The starting design was an antibody Fv that sat against a helix and the following loop of an AsnC family transcriptional regulator from Celerinatantimonas. All structures and binding outcomes here were computed, not measured. Residues are numbered sequentially along each chain.

Target: MAKNNMDKFDQQIVALLAQDARLSVSAIARSINLSRSATQERIHQLERKGILAGYHAKVLDPEHGEALCAYFEVHAHECQWDDYQSLIASIPEVRSCQFISGQIDLMIYVETFKMSRLEQIRVELEQLNGVTLVRTHLVMKTLIDR

Starting design: VH: QVQLQESGPGLVAPSQSLSITCTVSGFSLTKYRVNWVRQPPGKGLEWLGMIWGKDDTSYNSALKSRLSISKDNSKSQVFLKMNSLHTDDTARYYCARKEPAYLAYWGQGTTLTVSS VL: DIVLTQSPASLSASVGETVTITCRASGNIFGILAWYQQKQGKSPQLLVYYADKLADGVPSRFSGSGSGTQYSLKINSLQPDDFGSYYCQHYGSKRFTFGGGTKLEIK

Backbone model:
């Protein structure tokens, strides 16, 4: 496998775009002291290689305001991801589900616009076989979101 | 195919104890919850309890002091025990497999008559 | 524990009519409610879950609705096979509860 596909210019491009994905190719080029065409080609290669894995917008629903965001802390007897994966993957509000170290088995992040939907998801998780506890942690305020 | 079958004593005297067995096939008791529900003649459905996980249980609060649910995962069997039977315990007893949100697979039920 | 009150307790209707059965909860159940049909001598069969989602194989003439504490099951164009008993059920806690049932009889 190729050892390091990124030189110092590539690293600088990735760092700039990680902070602001809307930067123009010209602005990046000036910042790293390369031509626009060289910068554009490097960005294209980083995208082709999958090092720049994608771009996303954060969208606020103007009719409901901010989403209701919550983490579900899940504890289970002898948790096996395969037993839960099909249900959890079928829940469209789930943004991430991580098997974590320590005393918690799964941490599940959801976004929705209705409290009733949060409760429905909590009940689905709590009623999975082997689950002993589901604890809901509402996000009161997001301080950093890169 | 998913199947549940109840078997019990049929007739029991008052003050005695009930034991009903639910034998399941087509799924593992280590992966699904099983519920017990009864229905007195001509009356509605009454939830009795549920067993899941290792040996976690939940019971109808009005009947909790008299109920015990257990299982044997290797034999694919779930057991309902009820002590101090009354004539009011006369009913058809069902076991049902829980899906994440509802009871989709039911046994045919077994009739228990409590009579002297 | 949530108490579910079904109404009416019994209902007479003719083939082809449309009927509505209601289920009221003692507290907010967030749409965590199922409807079952039970024909005489048979085990209950799931019709609706999450208040308004039809179970597989259930005809579209059945529909559920509601939120908060008030829920209903509507049956359009009754067929002979639809006569029997209907039960609502709350499943949002580790202790399940059933409504008292509604018997739907041929007029």
């Amino acid at each position: 496998m190729a050892k390091n596909n990124m030189d110092k210019f590539d690293q600088q491009i990735v760092a700039l775009l990680a902070q602001d994905a809307r930067l123009s190719v010209s602005a990046i080029a000036r910042s790293i002291n390369l031509s626009r065409s060289a910068t554009q080609e490097r960005i294209h290669q980083l995208e082709r290689k999958g090092i720049l894995a994608g771009y996303h917008a954060k969208v606020l629903d103007p009719e409901h305001g901010e989403a209701l965001c919550a983490y579900f802390e899940v504890h289970a007897h002898e948790c096996q991801w395969d037993d839960y994966q099909s249900l959890i993957a079928s829940i469209p509000e789930v943004r991430s589900c991580q098997f974590i170290s320590g005393q918690i088995d799964l941490m599940i992040y959801v976004e929705t616009f209705k409290m009733s939907r949060l409760e429905q998801i909590r009940v689905e998780l709590e009623q999975l076989n082997g689950v002993t506890l589901v604890r809901t942690h509402l996000v009161m305020k997001t301080l950093i979101d890169r | 195919q998913v199947q549940l079958q109840e078997s019990g004593p049929g007739l029991v005297a008052p003050s005695q104890s009930l034991s009903i067995t639910c034998t399941v096939s087509g799924f593992s008791l280590t992966k699904y919850r099983v519920n017990w529900v009864r229905q007195p003649p001509g009356k509605g459905l009454e939830w009795l309890g549920m067993i899941w996980g290792k040996d976690d249980t939940s019971y109808n609060s009005a009947l909790k002091s008299r109920l015990s649910i257990s299982k044997d995962n290797s034999k694919s069997q779930v057991f309902l025990k009820m002590n101090s039977l009354h004539t009011d315990d006369t009913a058809r007893y069902y076991c049902a497999r829980k899906e994440p949100a509802y009871l989709a697979y039911w046994g045919q039920g077994t009739t228990l008559t409590v009579s002297s | 524990d949530i108490v579910l009150t079904q109404s009416p307790a019994s209902l007479s209707a003719s083939v082809g009519e449309t009927v509505t059965i209601t289920c009221r909860a003692s507290g907010n159940i967030f749409g965590i409610l199922a409807w079952y049909q039970q024909k005489q001598g048979k085990s209950p069969q799931l019709l609706v879950y999450y208040a308004d989602k039809l179970a597989d194989g259930v005809p579209s003439r059945f529909s559920g609705s509601g939120s908060g504490t008030q829920y209903s099951l509507k049956i359009n164009s009754l067929q002979p096979d639809d006569f029997g008993s209907y039960y609502c059920q709350h499943y949002g806690s580790k202790r399940f509860t059933f409504g008292g049932g509604t018997k739907l009889e041929i007029k």

VL F30, I32 and Y50 lay along the target helix from S116 to E124, while VH R33 and K98 held its end around Q127. Farther out, VH K31 formed a salt bridge with target D83. This design was the initial running best.

Changing Y to S at VH 32, Y to W at VL 50 and Y to R at VL 91 greatly weakened predicted binding. VL Y50 had packed against target Q120 and hydrogen-bonded to E124. Tryptophan lacks its hydroxyl, a possible cost, but the candidate could not be placed reliably.

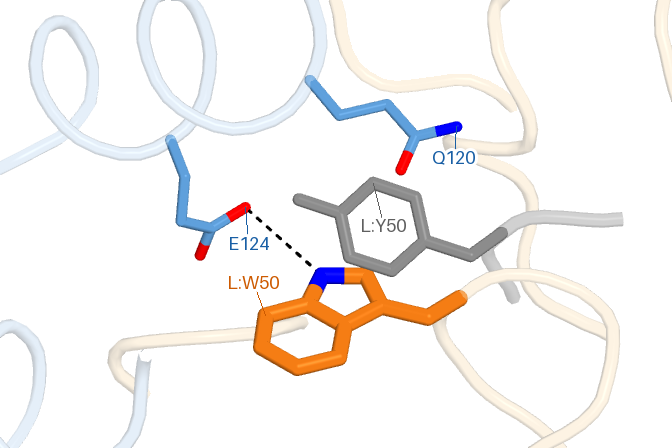
Y to W at VL 50, with the old side chain gray, the new one orange, and target Q120 and E124 blue. Only one of the repeated predictions is pictured each time, with dashes for its possible hydrogen bonds; the text goes by what most predictions agree on, which may be fewer bonds.

The candidate with K to S at VH 31, R to N at VH 33 and D to E at VL 52 was expected to bind less avidly than the running best. Its pose was uncertain. Asparagine was probably too short to replace the hydrogen bonds from VH R33 to the backbone of target E126, Q127 and L128, and serine had no charge to pair with target D83.

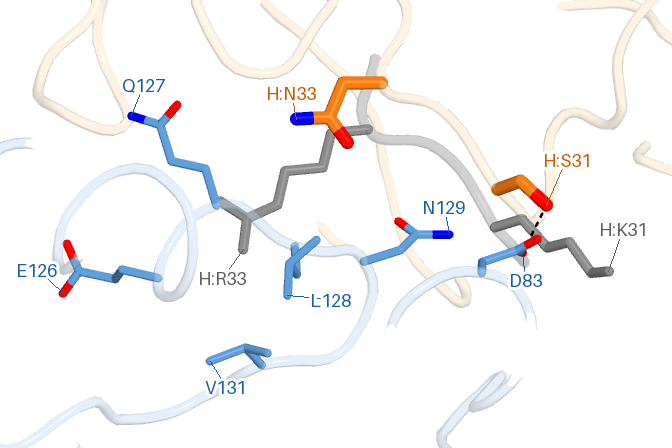
R to N at VH 33 and K to S at VH 31, with target D83 and E126 to N129.

Bearing K to H at VH 31, R to L at VH 33 and Y to K at VL 50, the binder was predicted to stick worse than the running best. No clear pose emerged, but leucine's side chain cannot donate hydrogen bonds, so the same backbone contacts were presumably lost.

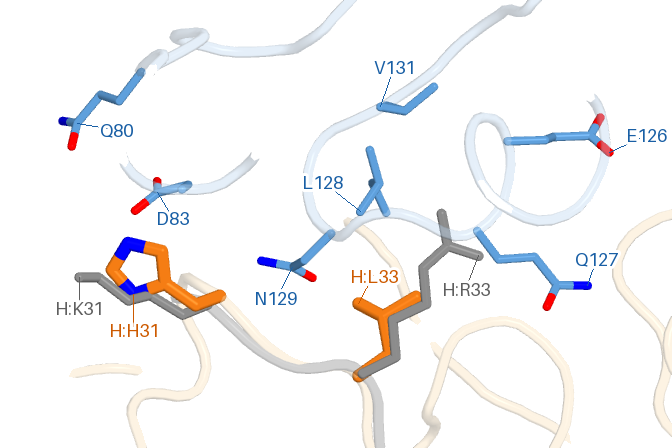
R to L at VH 33 and K to H at VH 31, overlaid on the earlier pose with target D83 and E126 to N129.

Y to R at VH 32, Y to G at VL 50 and K to T at VL 94 amounted to a large predicted impairment. The pose was unresolved, though glycine left nothing to reach target Q120 and E124, and threonine may have lost the lysine's packing against target E126.

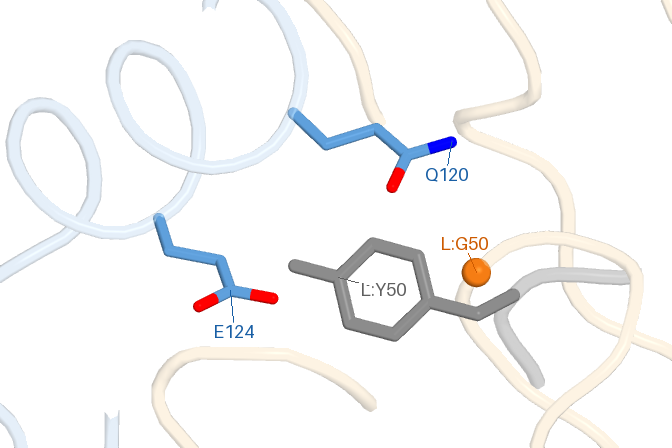
Y to G at VL 50, with target Q120 and E124.

The next changes were K to G at VH 54, Y to R at VH 102 and K to F at VL 94. The predicted hold was far tighter, and this candidate became the running best. Neither VH position made steady contact before or after, while VL F94 packed against target E126 as the lysine had, perhaps offering a broader surface. The pose shifted: VH P100 settled onto target V123 and E124, and the VH K98 backbone bonded to target Q127. The VH K31 salt bridge disappeared, suggesting it was dispensable. No single change could be credited.

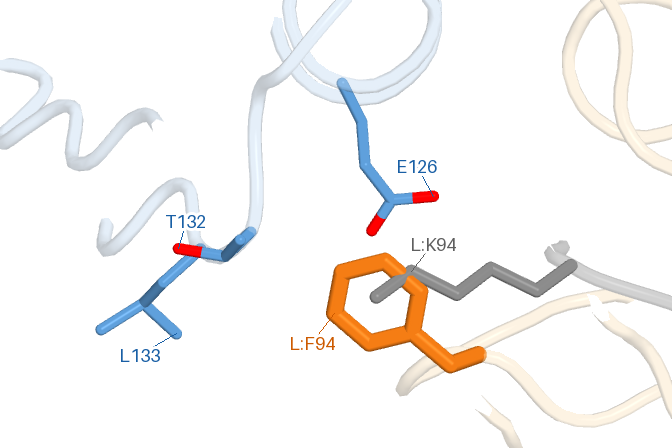
K to F at VL 94, with target E126, T132 and L133.

Changing Y to F at VH 32, I to N at VL 32 and Y to N at VL 91 sharply weakened predicted binding. VL I32 had rested on target E119 and Q120, and VL Y91 had packed against and hydrogen-bonded to target E126. Small, polar asparagines probably covered the helix poorly, although no dependable pose showed this.

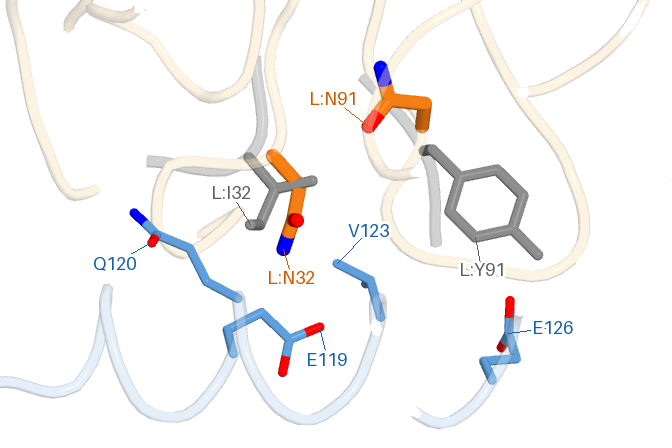
I to N at VL 32 and Y to N at VL 91, overlaid on the earlier pose with target E119, Q120, V123 and E126.

With K to Y at VH 98, P to T at VH 100 and F to Q at VL 94, the binder was expected to bind far less avidly. VH T100 kept the proline's packing and added a hydrogen bond to target Q127. However, VH Y98 lost the lysine's bonds to that glutamine, and VL Q94 only grazed target E126. These losses apparently outweighed the gain.

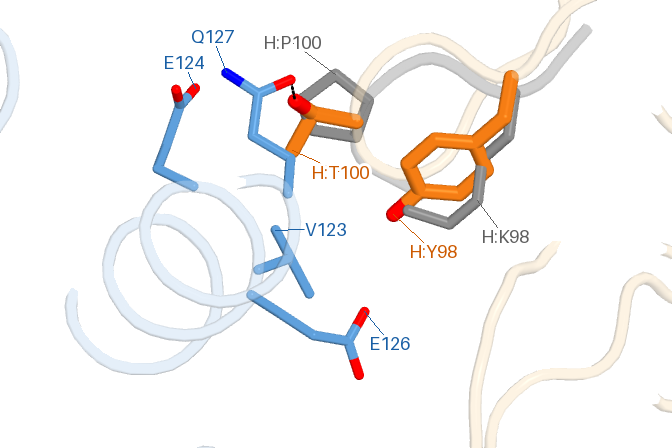
P to T at VH 100 and K to Y at VH 98, with target V123, E124, E126 and Q127.

The candidate bearing K to T at VH 98, P to Y at VH 100 and F to N at VL 94 was predicted to stick far worse than the running best. Its placement was uncertain. Threonine may have fallen short of target Q127, and replacing the compact, rigid proline may have disturbed the loop's fit against the helix.

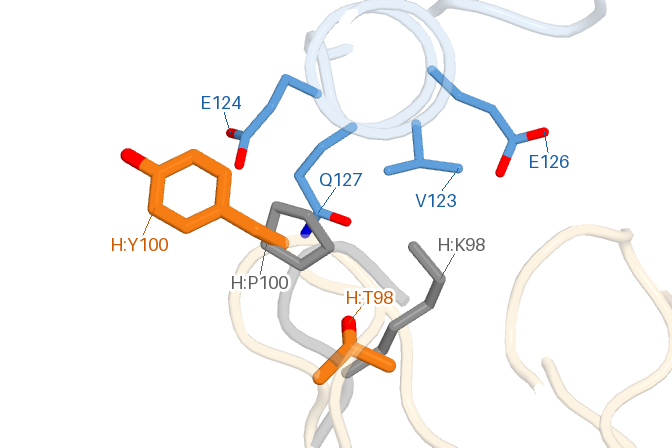
P to Y at VH 100 and K to T at VH 98, overlaid on the earlier pose with target V123, E124, E126 and Q127.

Y to R at VL 50, Y to Q at VL 91 and F to W at VL 94 brought a large computed impairment. In a shifted pose, VL R50 formed a salt bridge with target E124, but the tyrosine's packing was gone. VL 91 and 94 left target E126, and VH K98 released target Q127. Charge pairing seemed insufficient to make up for this.

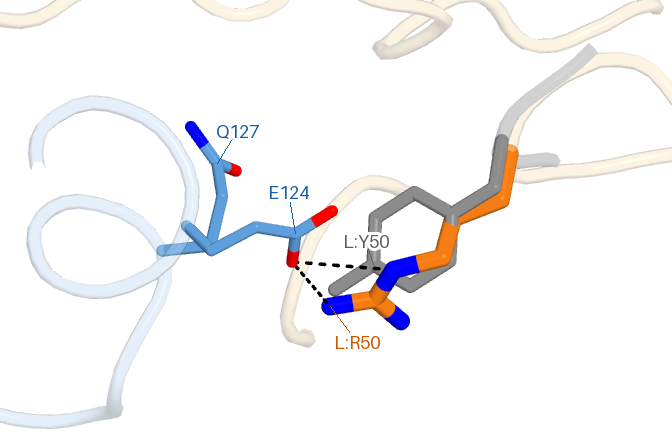
Y to R at VL 50, with the old binder overlaid on the new pose beside target E124 and Q127.

Another candidate changed P to I at VH 100, I to V at VL 32 and Y to F at VL 91. Its modelled hold was far looser, with no reliable pose. Although all stayed hydrophobic, the changes removed proline's rigidity, some bulk against target E119 and Q120, and a hydroxyl suited to target E126. Any of these could have mattered.

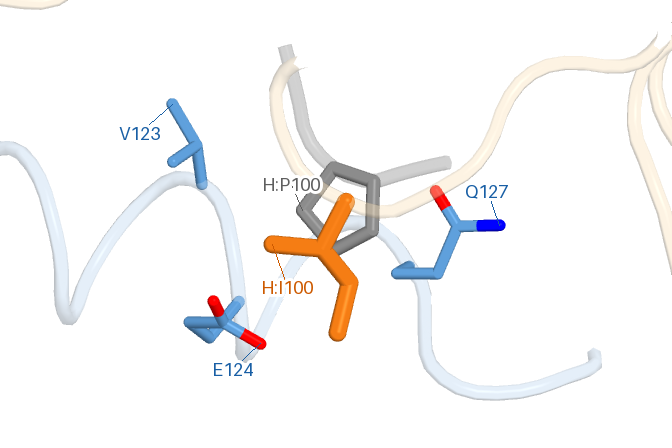
P to I at VH 100, overlaid on the earlier pose with target V123, E124 and Q127.

Changing R to K at VH 33, Y to G at VL 50 and Y to W at VL 91 weakened predicted binding. VH K33 still bonded to the target backbone, and VL W91 met target V123 and hydrogen-bonded to E126. VL G50 kept none of the tyrosine's contacts, making it the likeliest cause, though it was not tested alone.

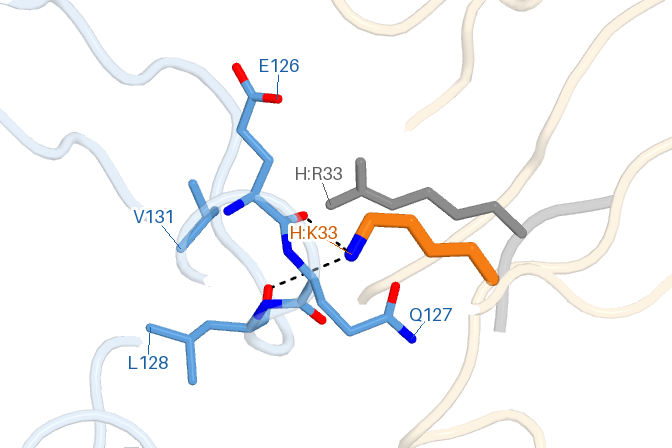
R to K at VH 33, with target E126, Q127, L128 and V131.

The binder with W to R at VH 52, K to N at VL 53 and G to E at VL 92 was expected to bind more avidly, and became the running best. Where the tryptophan had only brushed target V131, VH R52 hydrogen-bonded to the backbone of target T132, plausibly because a long, flexible donor could reach that strand. VH R33 also gained bonds to the backbone of target Q127 and L128. Neither VL position made steady contact, but indirect effects remained possible.

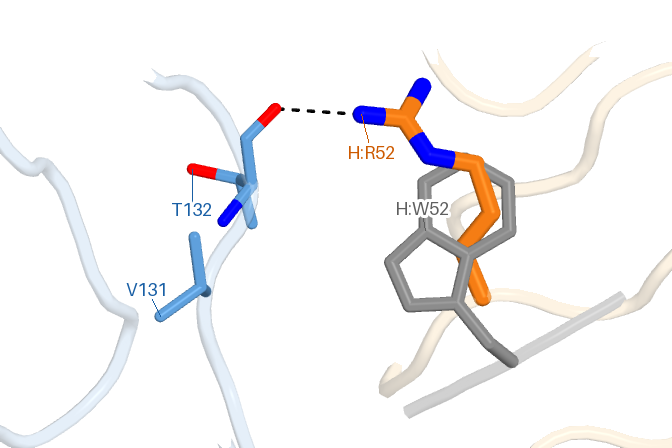
W to R at VH 52, with target V131 and T132.

Bearing P to E at VH 100, F to N at VL 30 and S to Q at VL 93, the binder was predicted to stick far worse. It took a different pose, with the new residues near target D82 to S90. VL F30 had covered target M115, S116 and E119. Losing that ring, and introducing a negative charge where VH P100 had met target E124, may have disfavored the original site.

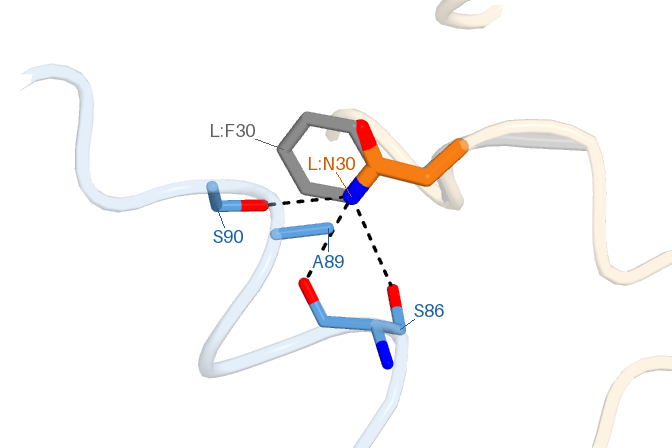
F to N at VL 30, with the old binder overlaid on the new pose beside target S86, A89 and S90.

Y to L at VH 32, I to N at VL 32 and Y to V at VL 50 produced a large predicted impairment. No trustworthy pose was obtained. Asparagine probably packed less well against target E119 and Q120, and valine could not reproduce the VL tyrosine's hydrogen bond to target E124.

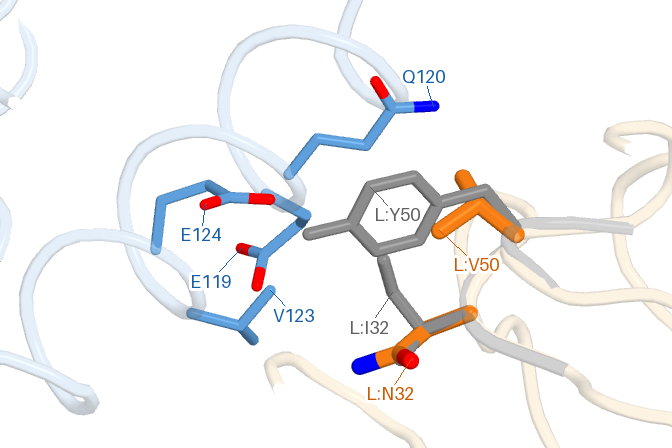
I to N at VL 32 and Y to V at VL 50, overlaid on the earlier pose with target E119, Q120, V123 and E124.

The overall best design carried forward VH R52, G54 and R102 and VL N53, E92 and F94. It was predicted to bind far better than the start, with moderate confidence in the modelled interface.

Final design: VH: QVQLQESGPGLVAPSQSLSITCTVSGFSLTKYRVNWVRQPPGKGLEWLGMIRGGDDTSYNSALKSRLSISKDNSKSQVFLKMNSLHTDDTARYYCARKEPARLAYWGQGTTLTVSS VL: DIVLTQSPASLSASVGETVTITCRASGNIFGILAWYQQKQGKSPQLLVYYADNLADGVPSRFSGSGSGTQYSLKINSLQPDDFGSYYCQHYESFRFTFGGGTKLEIK

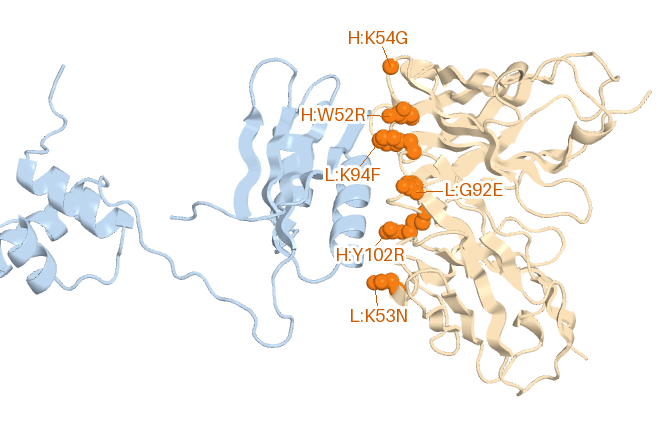
The final complex, with the target pale blue, the binder pale orange and side chains that differ from the start as orange spheres.

The predictions favored covering the target helix from M115 to E126 with aromatic and hydrophobic side chains: VL F30, I32 and F94, plus tyrosines at VL 50 and 91 that both packed and hydrogen-bonded to its glutamates. Compact VH P100 and A101 fitted alongside. At the helix end and beyond, they favored long hydrogen-bond donors, with VH K98 on target Q127 and VH R33 and R52 on the target backbone between E126 and T132. They disfavored shortening these donors, replacing the proline, or trading the VL packing residues for small or polar ones, and even a new salt bridge did not rescue lost packing. Because changes always came in groups, each single-position preference remained an inference.